# Tuning a nanobody against a VRR-NUC domain protein

The target is a VRR-NUC domain-containing protein from Burkholderia.

Target sequence: MTKRRAPSVPLEHDEQVAFIKWVRLQYPDLLVWANANGGKRAKRTAILLKLEGVLAGVLDMTVARARGIYHGMYIEMKRRKGGSVSDEQKSMIAALRKEGYHCVVAKGWEEAAQRLREYMELGEPIYGKADIQTV

Starting nanobody, numbered sequentially along its chain: EVQLVESGGGLVQPGGSLRLSCTTSTSSLRIDGTGWYRQAPGKQRELVASILSDGRTGYADSMKGRFTISRDNARNTVFLEMNNLTTEDTAVYYCNAPVELYDADERQYWGQGTQVTVSS

The two are predicted to dock like this:
Amino acid sequence: MTKRRAPSVPLEHDEQVAFIKWVRLQYPDLLVWANANGGKRAKRTAILLKLEGVLAGVLDMTVARARGIYHGMYIEMKRRKGGSVSDEQKSMIAALRKEGYHCVVAKGWEEAAQRLREYMELGEPIYGKADIQTV
Amino acid sequence: EVQLVESGGGLVQPGGSLRLSCTTSTSSLRIDGTGWYRQAPGKQRELVASILSDGRTGYADSMKGRFTISRDNARNTVFLEMNNLTTEDTAVYYCNAPVELYDADERQYWGQGTQVTVSS
């Protein structure tokens, strides 16, 4: 009788890849992209990255679709176990919500997919329609 | 535990009025948007009106001039005043609000809905 292998916890990278693949299949016309944080030059100083406009705590992905009261959605991807939200991420989330963005923290791609479906079901946006009365 | 409870639905004649209420179960709920949605038979759920914590309101085009959203912070209640109702307004009406969770996550909460029926 062979021993069963313990299930591995997928890496955050693997979860994000799975989520993006799922998004492309489920919502082929939806613009979703990964936010590049810190860039490709790992030896750069924090000062140089800040001068280039890198901000600590930017969430992993952007959804460029207004729904309901929101201008768009940001998704932070975490592993199913062991992931945590940094203080920089908490500050960024608070700032984005104040600007009218929906921000979620998803543990794994299936949770991210569920949250995106819920967001898409919020209906047509009321911002950007003719709510402002012309004078 | 967060719970949204709608009330005020019922049967009304065309041209009539109703006032819907949405009450939250927790006084500590501070959110940047409470919305009223509706779902008519065979149709997708649609946003009707919303009110933000700073008092800004928004309305779907088809509801402008007939519906008014307001709130009473002392009672943790959001209202939808519906006037000059027609049979096309027949639907289940839901309130929705986002709630920030302890892990910095945000979830959308929905009430069970209240039926509004407009018929002669």

All structures and binding effects described here are predicted by computation, and none has been measured.

## Round 1

The binder's CDR3 loop uses Glu100 to form a salt bridge with target Arg97, and Gln108 to hydrogen-bond with target Tyr70 and rest against Leu122. What do E100P and Q108K do together?

Predicted affinity decreases sharply, so the starting design remains the parent sequence. The variant cannot be placed reliably on the target. Proline may distort the loop, or lysine may suit its partly hydrophobic surroundings poorly.

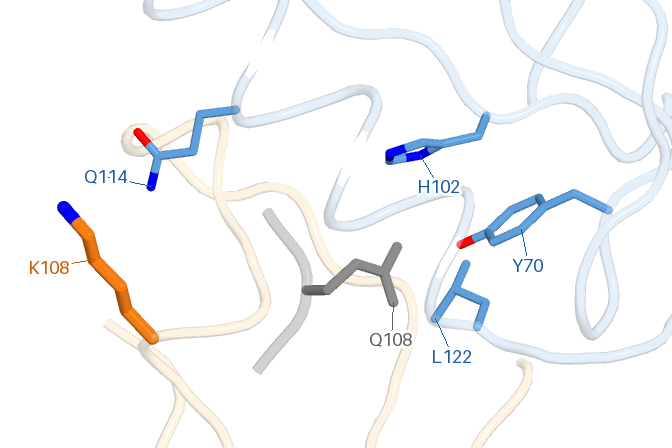
Q108K overlaid on the parent's pose, with the old side chain gray, the new one orange, and target Tyr70, His102, Gln114 and Leu122 blue. Only one of the repeated predictions is pictured each time, with dashes for its possible hydrogen bonds; only those that persist from model to model count as bonds in the text.

## Round 2

Binder Arg56 has no consistent target partner, while binder Arg107 lies against the similarly charged target Arg115. How do R56M and R107Q fare?

Predicted affinity is essentially unchanged, and neither is kept. Met56 finds no partner, and Gln107 only grazes Arg115. Any relief from repulsion may be offset by lost packing.

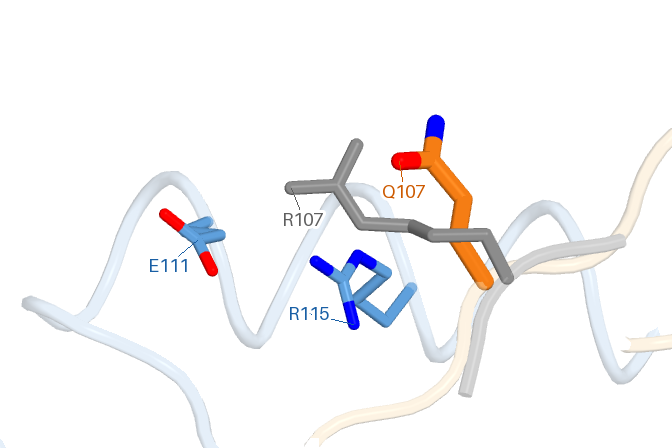
R107Q with target Glu111 and Arg115.

## Round 3

Binder Asn96 brushes target Leu122. Binder Asp105, though near the target's acidic Glu111, forms a salt bridge with Arg115, rests against Val105 and hydrogen-bonds to that valine's backbone. What follows from N96F and D105P?

The predicted effect is strongly negative, and the pair is dropped. No dependable binding arrangement emerges. Proline cannot reproduce aspartate's polar interactions, although the bulky phenylalanine could also be responsible.

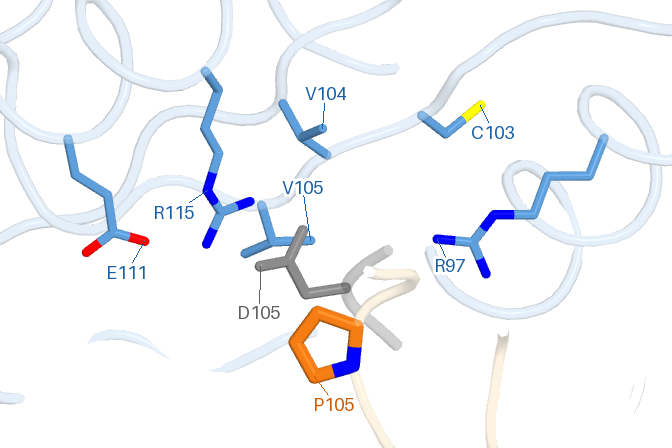
D105P overlaid on the parent's pose, with target Val105, Glu111 and Arg115.

## Round 4

Binder Asp103 lightly touches target Val85 and Val105, and the backbone of binder Ala104 hydrogen-bonds to target Arg97. What happens with D103W and A104K?

The variant is predicted to bind more weakly and is discarded. Trp103 lies against target Val85 and Lys90 and takes over the backbone bond to Arg97, while Lys104 skims Val105. The binder shifts, and its Asp105 loses hold of target Val105, which may outweigh the added packing.

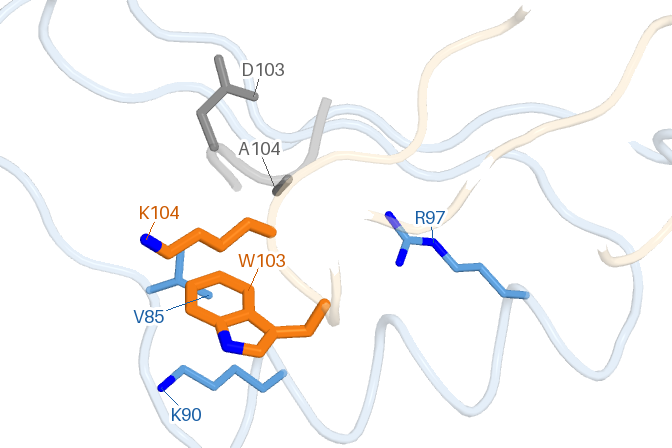
D103W and A104K, with the old binder overlaid on the new pose, beside target Val85, Lys90 and Arg97.

## Round 5

Leu52, in the binder's CDR2, grazes target Ile69, and binder Asp105 engages target Val105 and Arg115. How does L52E with D105G compare?

The calculation disfavors the pair, so the parent sequence stays. Glu52 still only grazes Ile69, and Gly105 makes faint contact with target Cys103 and Val105. Binder Glu106 gains a backbone bond to Cys103, but Ala104 loses its bond to target Arg97. Removing aspartate's interactions is a plausible cause.

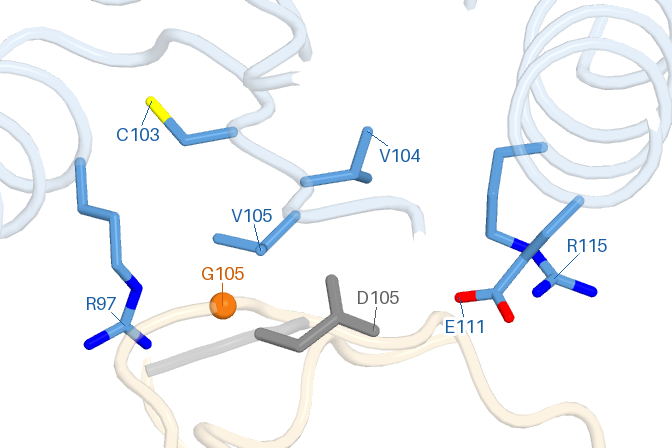
D105G with target Cys103, Val105 and Arg115.

## Round 6

Binder Tyr59 makes slight contact with target Ile126. What if Y59F accompanies D105V, replacing the aspartate that holds target Val105 and Arg115?

Predicted affinity decreases, and both changes are set aside. The modelled placement is too uncertain to describe contacts. Valine's lack of charge and hydrogen-bonding groups may matter, but its effect is not isolated.

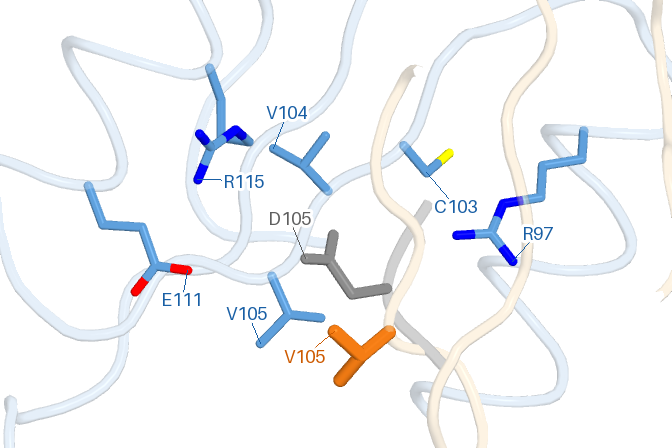
D105V with target Val105, Glu111 and Arg115.

## Round 7

Pro98, early in the binder's CDR3, just reaches target Tyr70. What is the effect of P98G?

Predicted affinity increases, and P98G enters the parent sequence. Gly98 hardly touches Tyr70 either, but binder Glu106 now hydrogen-bonds to it while giving up packing against target Arg97. Binder Arg56 also meets target Ala130. Glycine's flexibility or small size probably lets the loop settle differently.

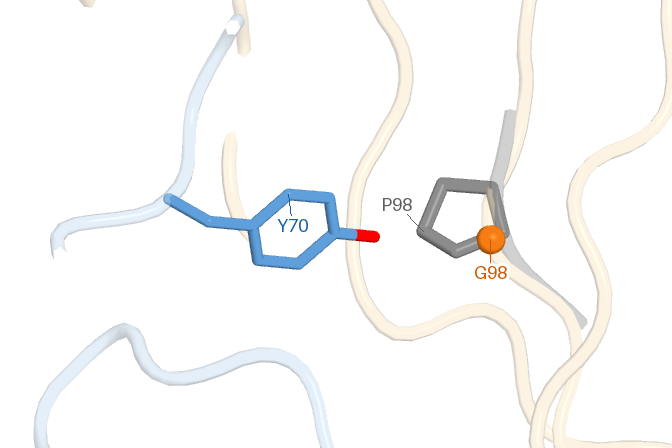
P98G with target Tyr70.

## Round 8

Binder Tyr59 and Gly98 skim target Ile126 and Tyr70, respectively. Where do Y59K and G98F lead?

This variant is predicted to bind much more weakly and is not kept. Lys59 stays peripheral, while Phe98 presses against target Tyr70, His102 and Leu122. Binder Glu106 and Gln108 lose their hydrogen bonds to Tyr70, suggesting that the new ring crowds out useful polar contacts.

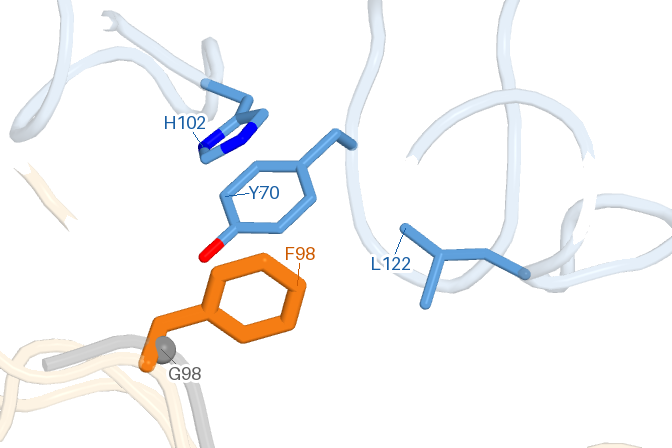
G98F with target Tyr70, His102 and Leu122.

## Round 9

Binder Glu100 lies along target Arg97 and pairs with its charge. What does shortening it through E100D do?

The predicted effect is neutral, and glutamate stays. Asp100 preserves these interactions, so either acid seems able to reach. Nearby, binder Glu106 loses its Arg97 salt bridge but gains contacts with target Tyr70 and Cys103.

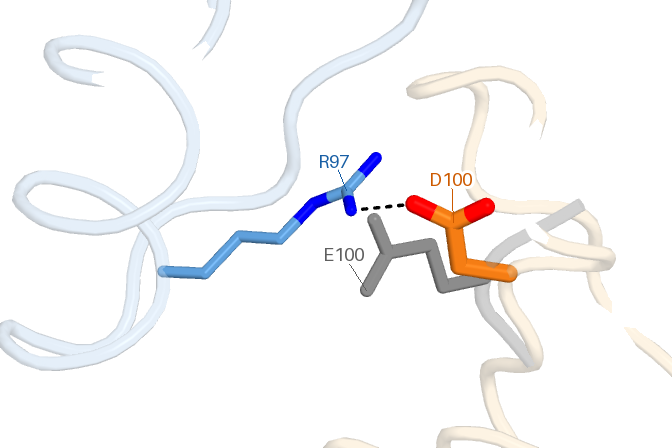
E100D with target Arg97.

## Round 10

Binder Gly98 has only marginal contact with target Tyr70. How does G98D fare?

It is strongly disfavored by the calculation, and glycine remains. No trustworthy pose is found. A charged side chain may be hard to accommodate here, and the loop may also depend on glycine's freedom.

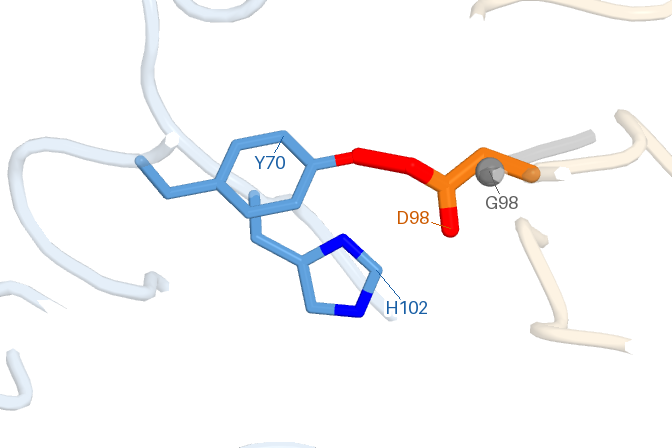
G98D with target Tyr70 and His102.

## Round 11

With binder Tyr59 brushing target Ile126 and binder Gly98 brushing target Tyr70, what comes of Y59W and G98A?

The predicted effect is negative, leaving the parent sequence in place. Both new residues keep those light contacts. Binder Asp61 gains a salt bridge to target Lys129, but binder Glu106 loses its bridge to Arg97. Even a methyl group at 98 may disturb the loop, though tryptophan could contribute.

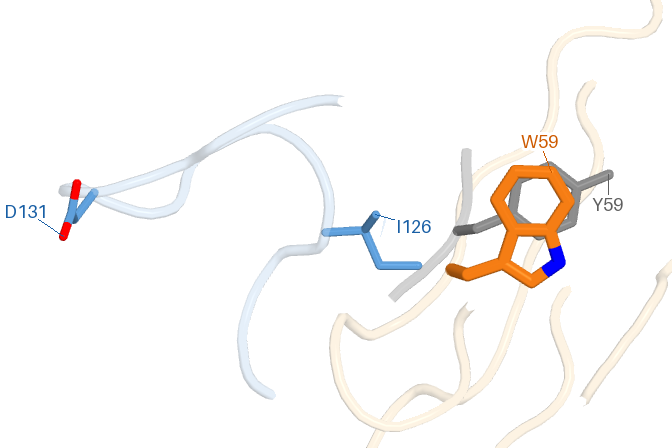
Y59W with target Ile126 and Asp131.

## Round 12

In the current parent sequence, Leu52 rests against target Ile69. What does L52D do?

Predicted affinity stays about level, and the change is not adopted. Asp52 has no persistent target contact, which suggests that leucine's packing contributes little.

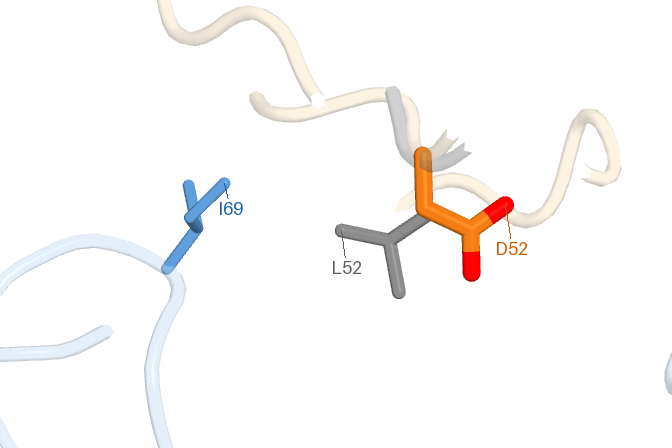
L52D with target Ile69.

## Round 13

Binder Leu52 sits against target Ile69, while binder Gly58 grazes target Ile126, Gly128 and Lys129. What results from L52K with G58D?

The variant is predicted to bind more tightly and becomes the parent sequence. Lys52 lightly touches target Ile69 and His71, and Asp58 settles against target Ile126 and Tyr127. Added packing along this target loop could explain the gain, but neither change is tested alone.

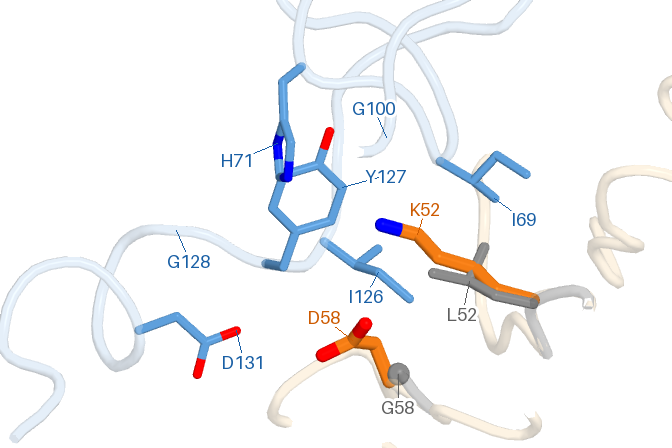
G58D and L52K with target Ile69, His71, Ile126 and Tyr127.

## Round 14

Asp32, in the binder's CDR1, makes faint contact with target Tyr70 and Arg97. How does D32L compare?

The calculation shows no clear preference, so the parent sequence stands. Leu32 lies against Arg97 while binder Glu100 stops doing so, perhaps an even trade.

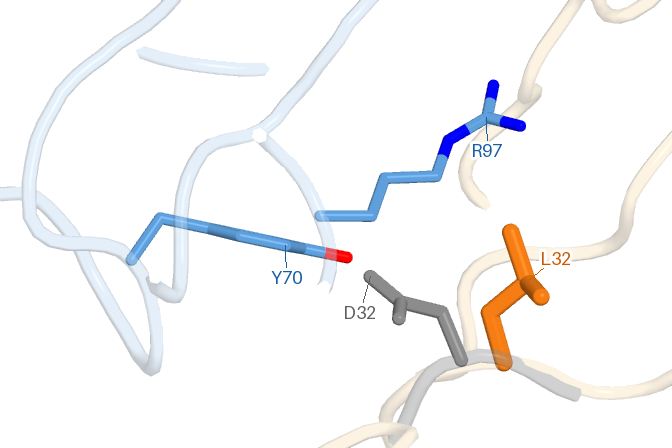
D32L with target Tyr70 and Arg97.

## Round 15

Binder Gln108 hydrogen-bonds to target Tyr70 and nestles among Tyr70, His102 and Leu122. What if Q108N is combined with D32L, replacing the aspartate that skims target Tyr70 and Arg97?

The predicted effect is positive, and both changes are carried forward. Asn108 hydrogen-bonds to His102 as well as Tyr70, still lying against Tyr70 and Leu122. Leu32 meets Arg97, whose salt bridge with binder Glu100 disappears. Since D32L alone is neutral, the shorter amide probably makes the difference, at least alongside Leu32.

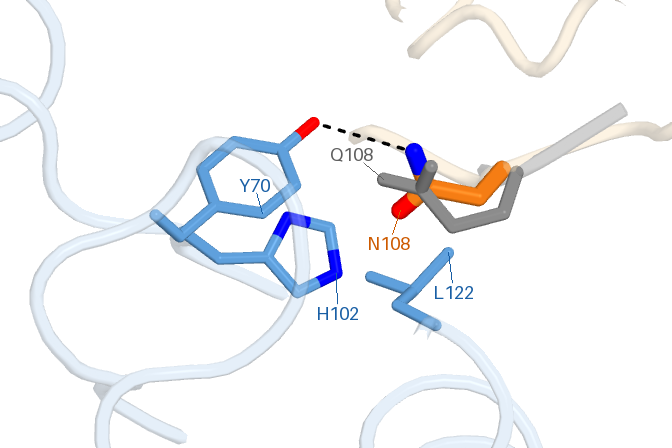
Q108N with target Tyr70, His102 and Leu122.

## Round 16

Binder Leu101 just reaches target Arg115, and binder Asn108 hydrogen-bonds to target Tyr70 and His102. What do L101S and N108H bring?

Predicted affinity decreases greatly, and the pair is rejected. Ser101 has no stable partner, and His108 keeps the bond to Tyr70 but not to His102. Binder Ser50 and Lys52 also lose contacts with target Ile69. The ring may fit less well than a small amide, although losing leucine could reshape CDR3.

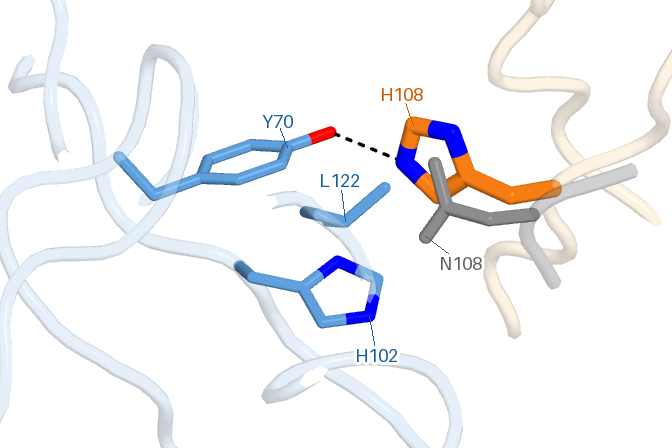
N108H with target Tyr70, His102 and Leu122.

## Round 17

Binder Asp58 leans on target Ile126, which binder Tyr59 only brushes. What happens when D58A and Y59A trim both?

Predicted binding is about the same, and the parent sequence is retained. Both alanines graze Ile126, and Ala59 also grazes target Lys129. Neither larger side chain appears essential, which cautions against crediting round 13 to Asp58's packing alone.

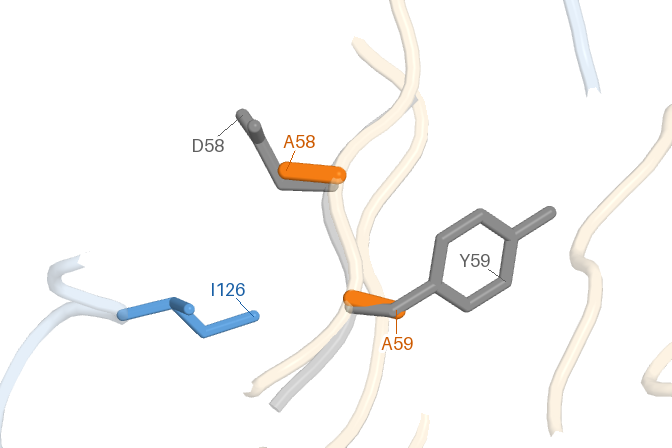
D58A and Y59A with target Ile126.

## Round 18

Binder Ile51 scarcely contacts target Ile69. What is the effect of I51Y?

Predicted affinity hardly moves, so isoleucine stays. Tyr51 is similarly peripheral, which probably explains the tolerance, although binder Lys52 loses its packing against target Gly100.

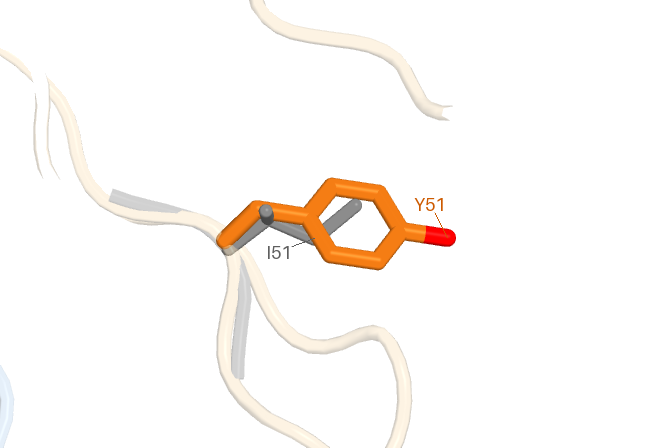
I51Y, with no target residue near enough to draw.

## The resulting design

The best design comes from round 15 and carries D32L, L52K, G58D, P98G and Q108N. It is predicted to bind much more tightly than the starting nanobody, with a confidently modelled interface.

Final sequence: EVQLVESGGGLVQPGGSLRLSCTTSTSSLRILGTGWYRQAPGKQRELVASIKSDGRTDYADSMKGRFTISRDNARNTVFLEMNNLTTEDTAVYYCNAGVELYDADERNYWGQGTQVTVSS

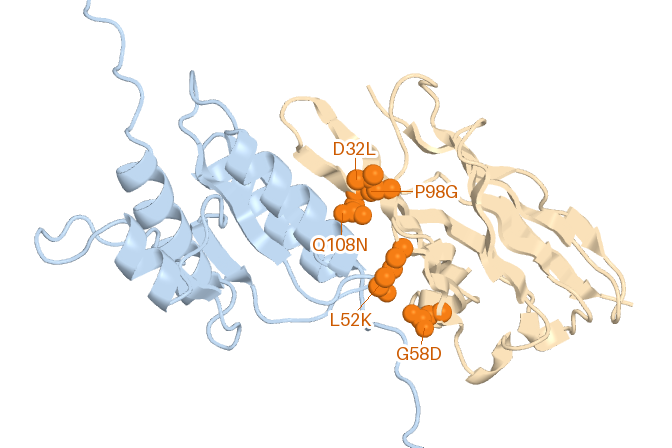
The final complex, with the target pale blue, the binder pale orange and the side chains that differ from the start as orange spheres.

## What this target wants from a binder

The predictions favor an interface centered on CDR3: glycine at 98, aspartate at 105 to engage target Val105 and Arg115, and a short amide at 108 to bond with target Tyr70 and His102. Binder Glu106 and Arg107 add salt bridges to target Arg97 and Glu118, respectively, though Arg107 appears replaceable.

Hydrophobic contacts surround this polar center in the model. Framework Tyr37 and Trp110 cover target Leu122, binder Leu47 meets target Ile69 and Ile126, and binder Leu32 lies along target Arg97. In CDR2, Lys52 and Asp58 are favored as a pair, but that loop tolerates several substitutions.

The calculation disfavors the alternatives to glycine tried at 98 and every variant lacking Asp105, though the latter all carry a second change. Pairs that put proline at 100, bulky residues at 103 and 104, or lysine or histidine at 108 also lower predicted affinity. Extra packing appears to be a poor trade when it displaces CDR3's hydrogen bonds.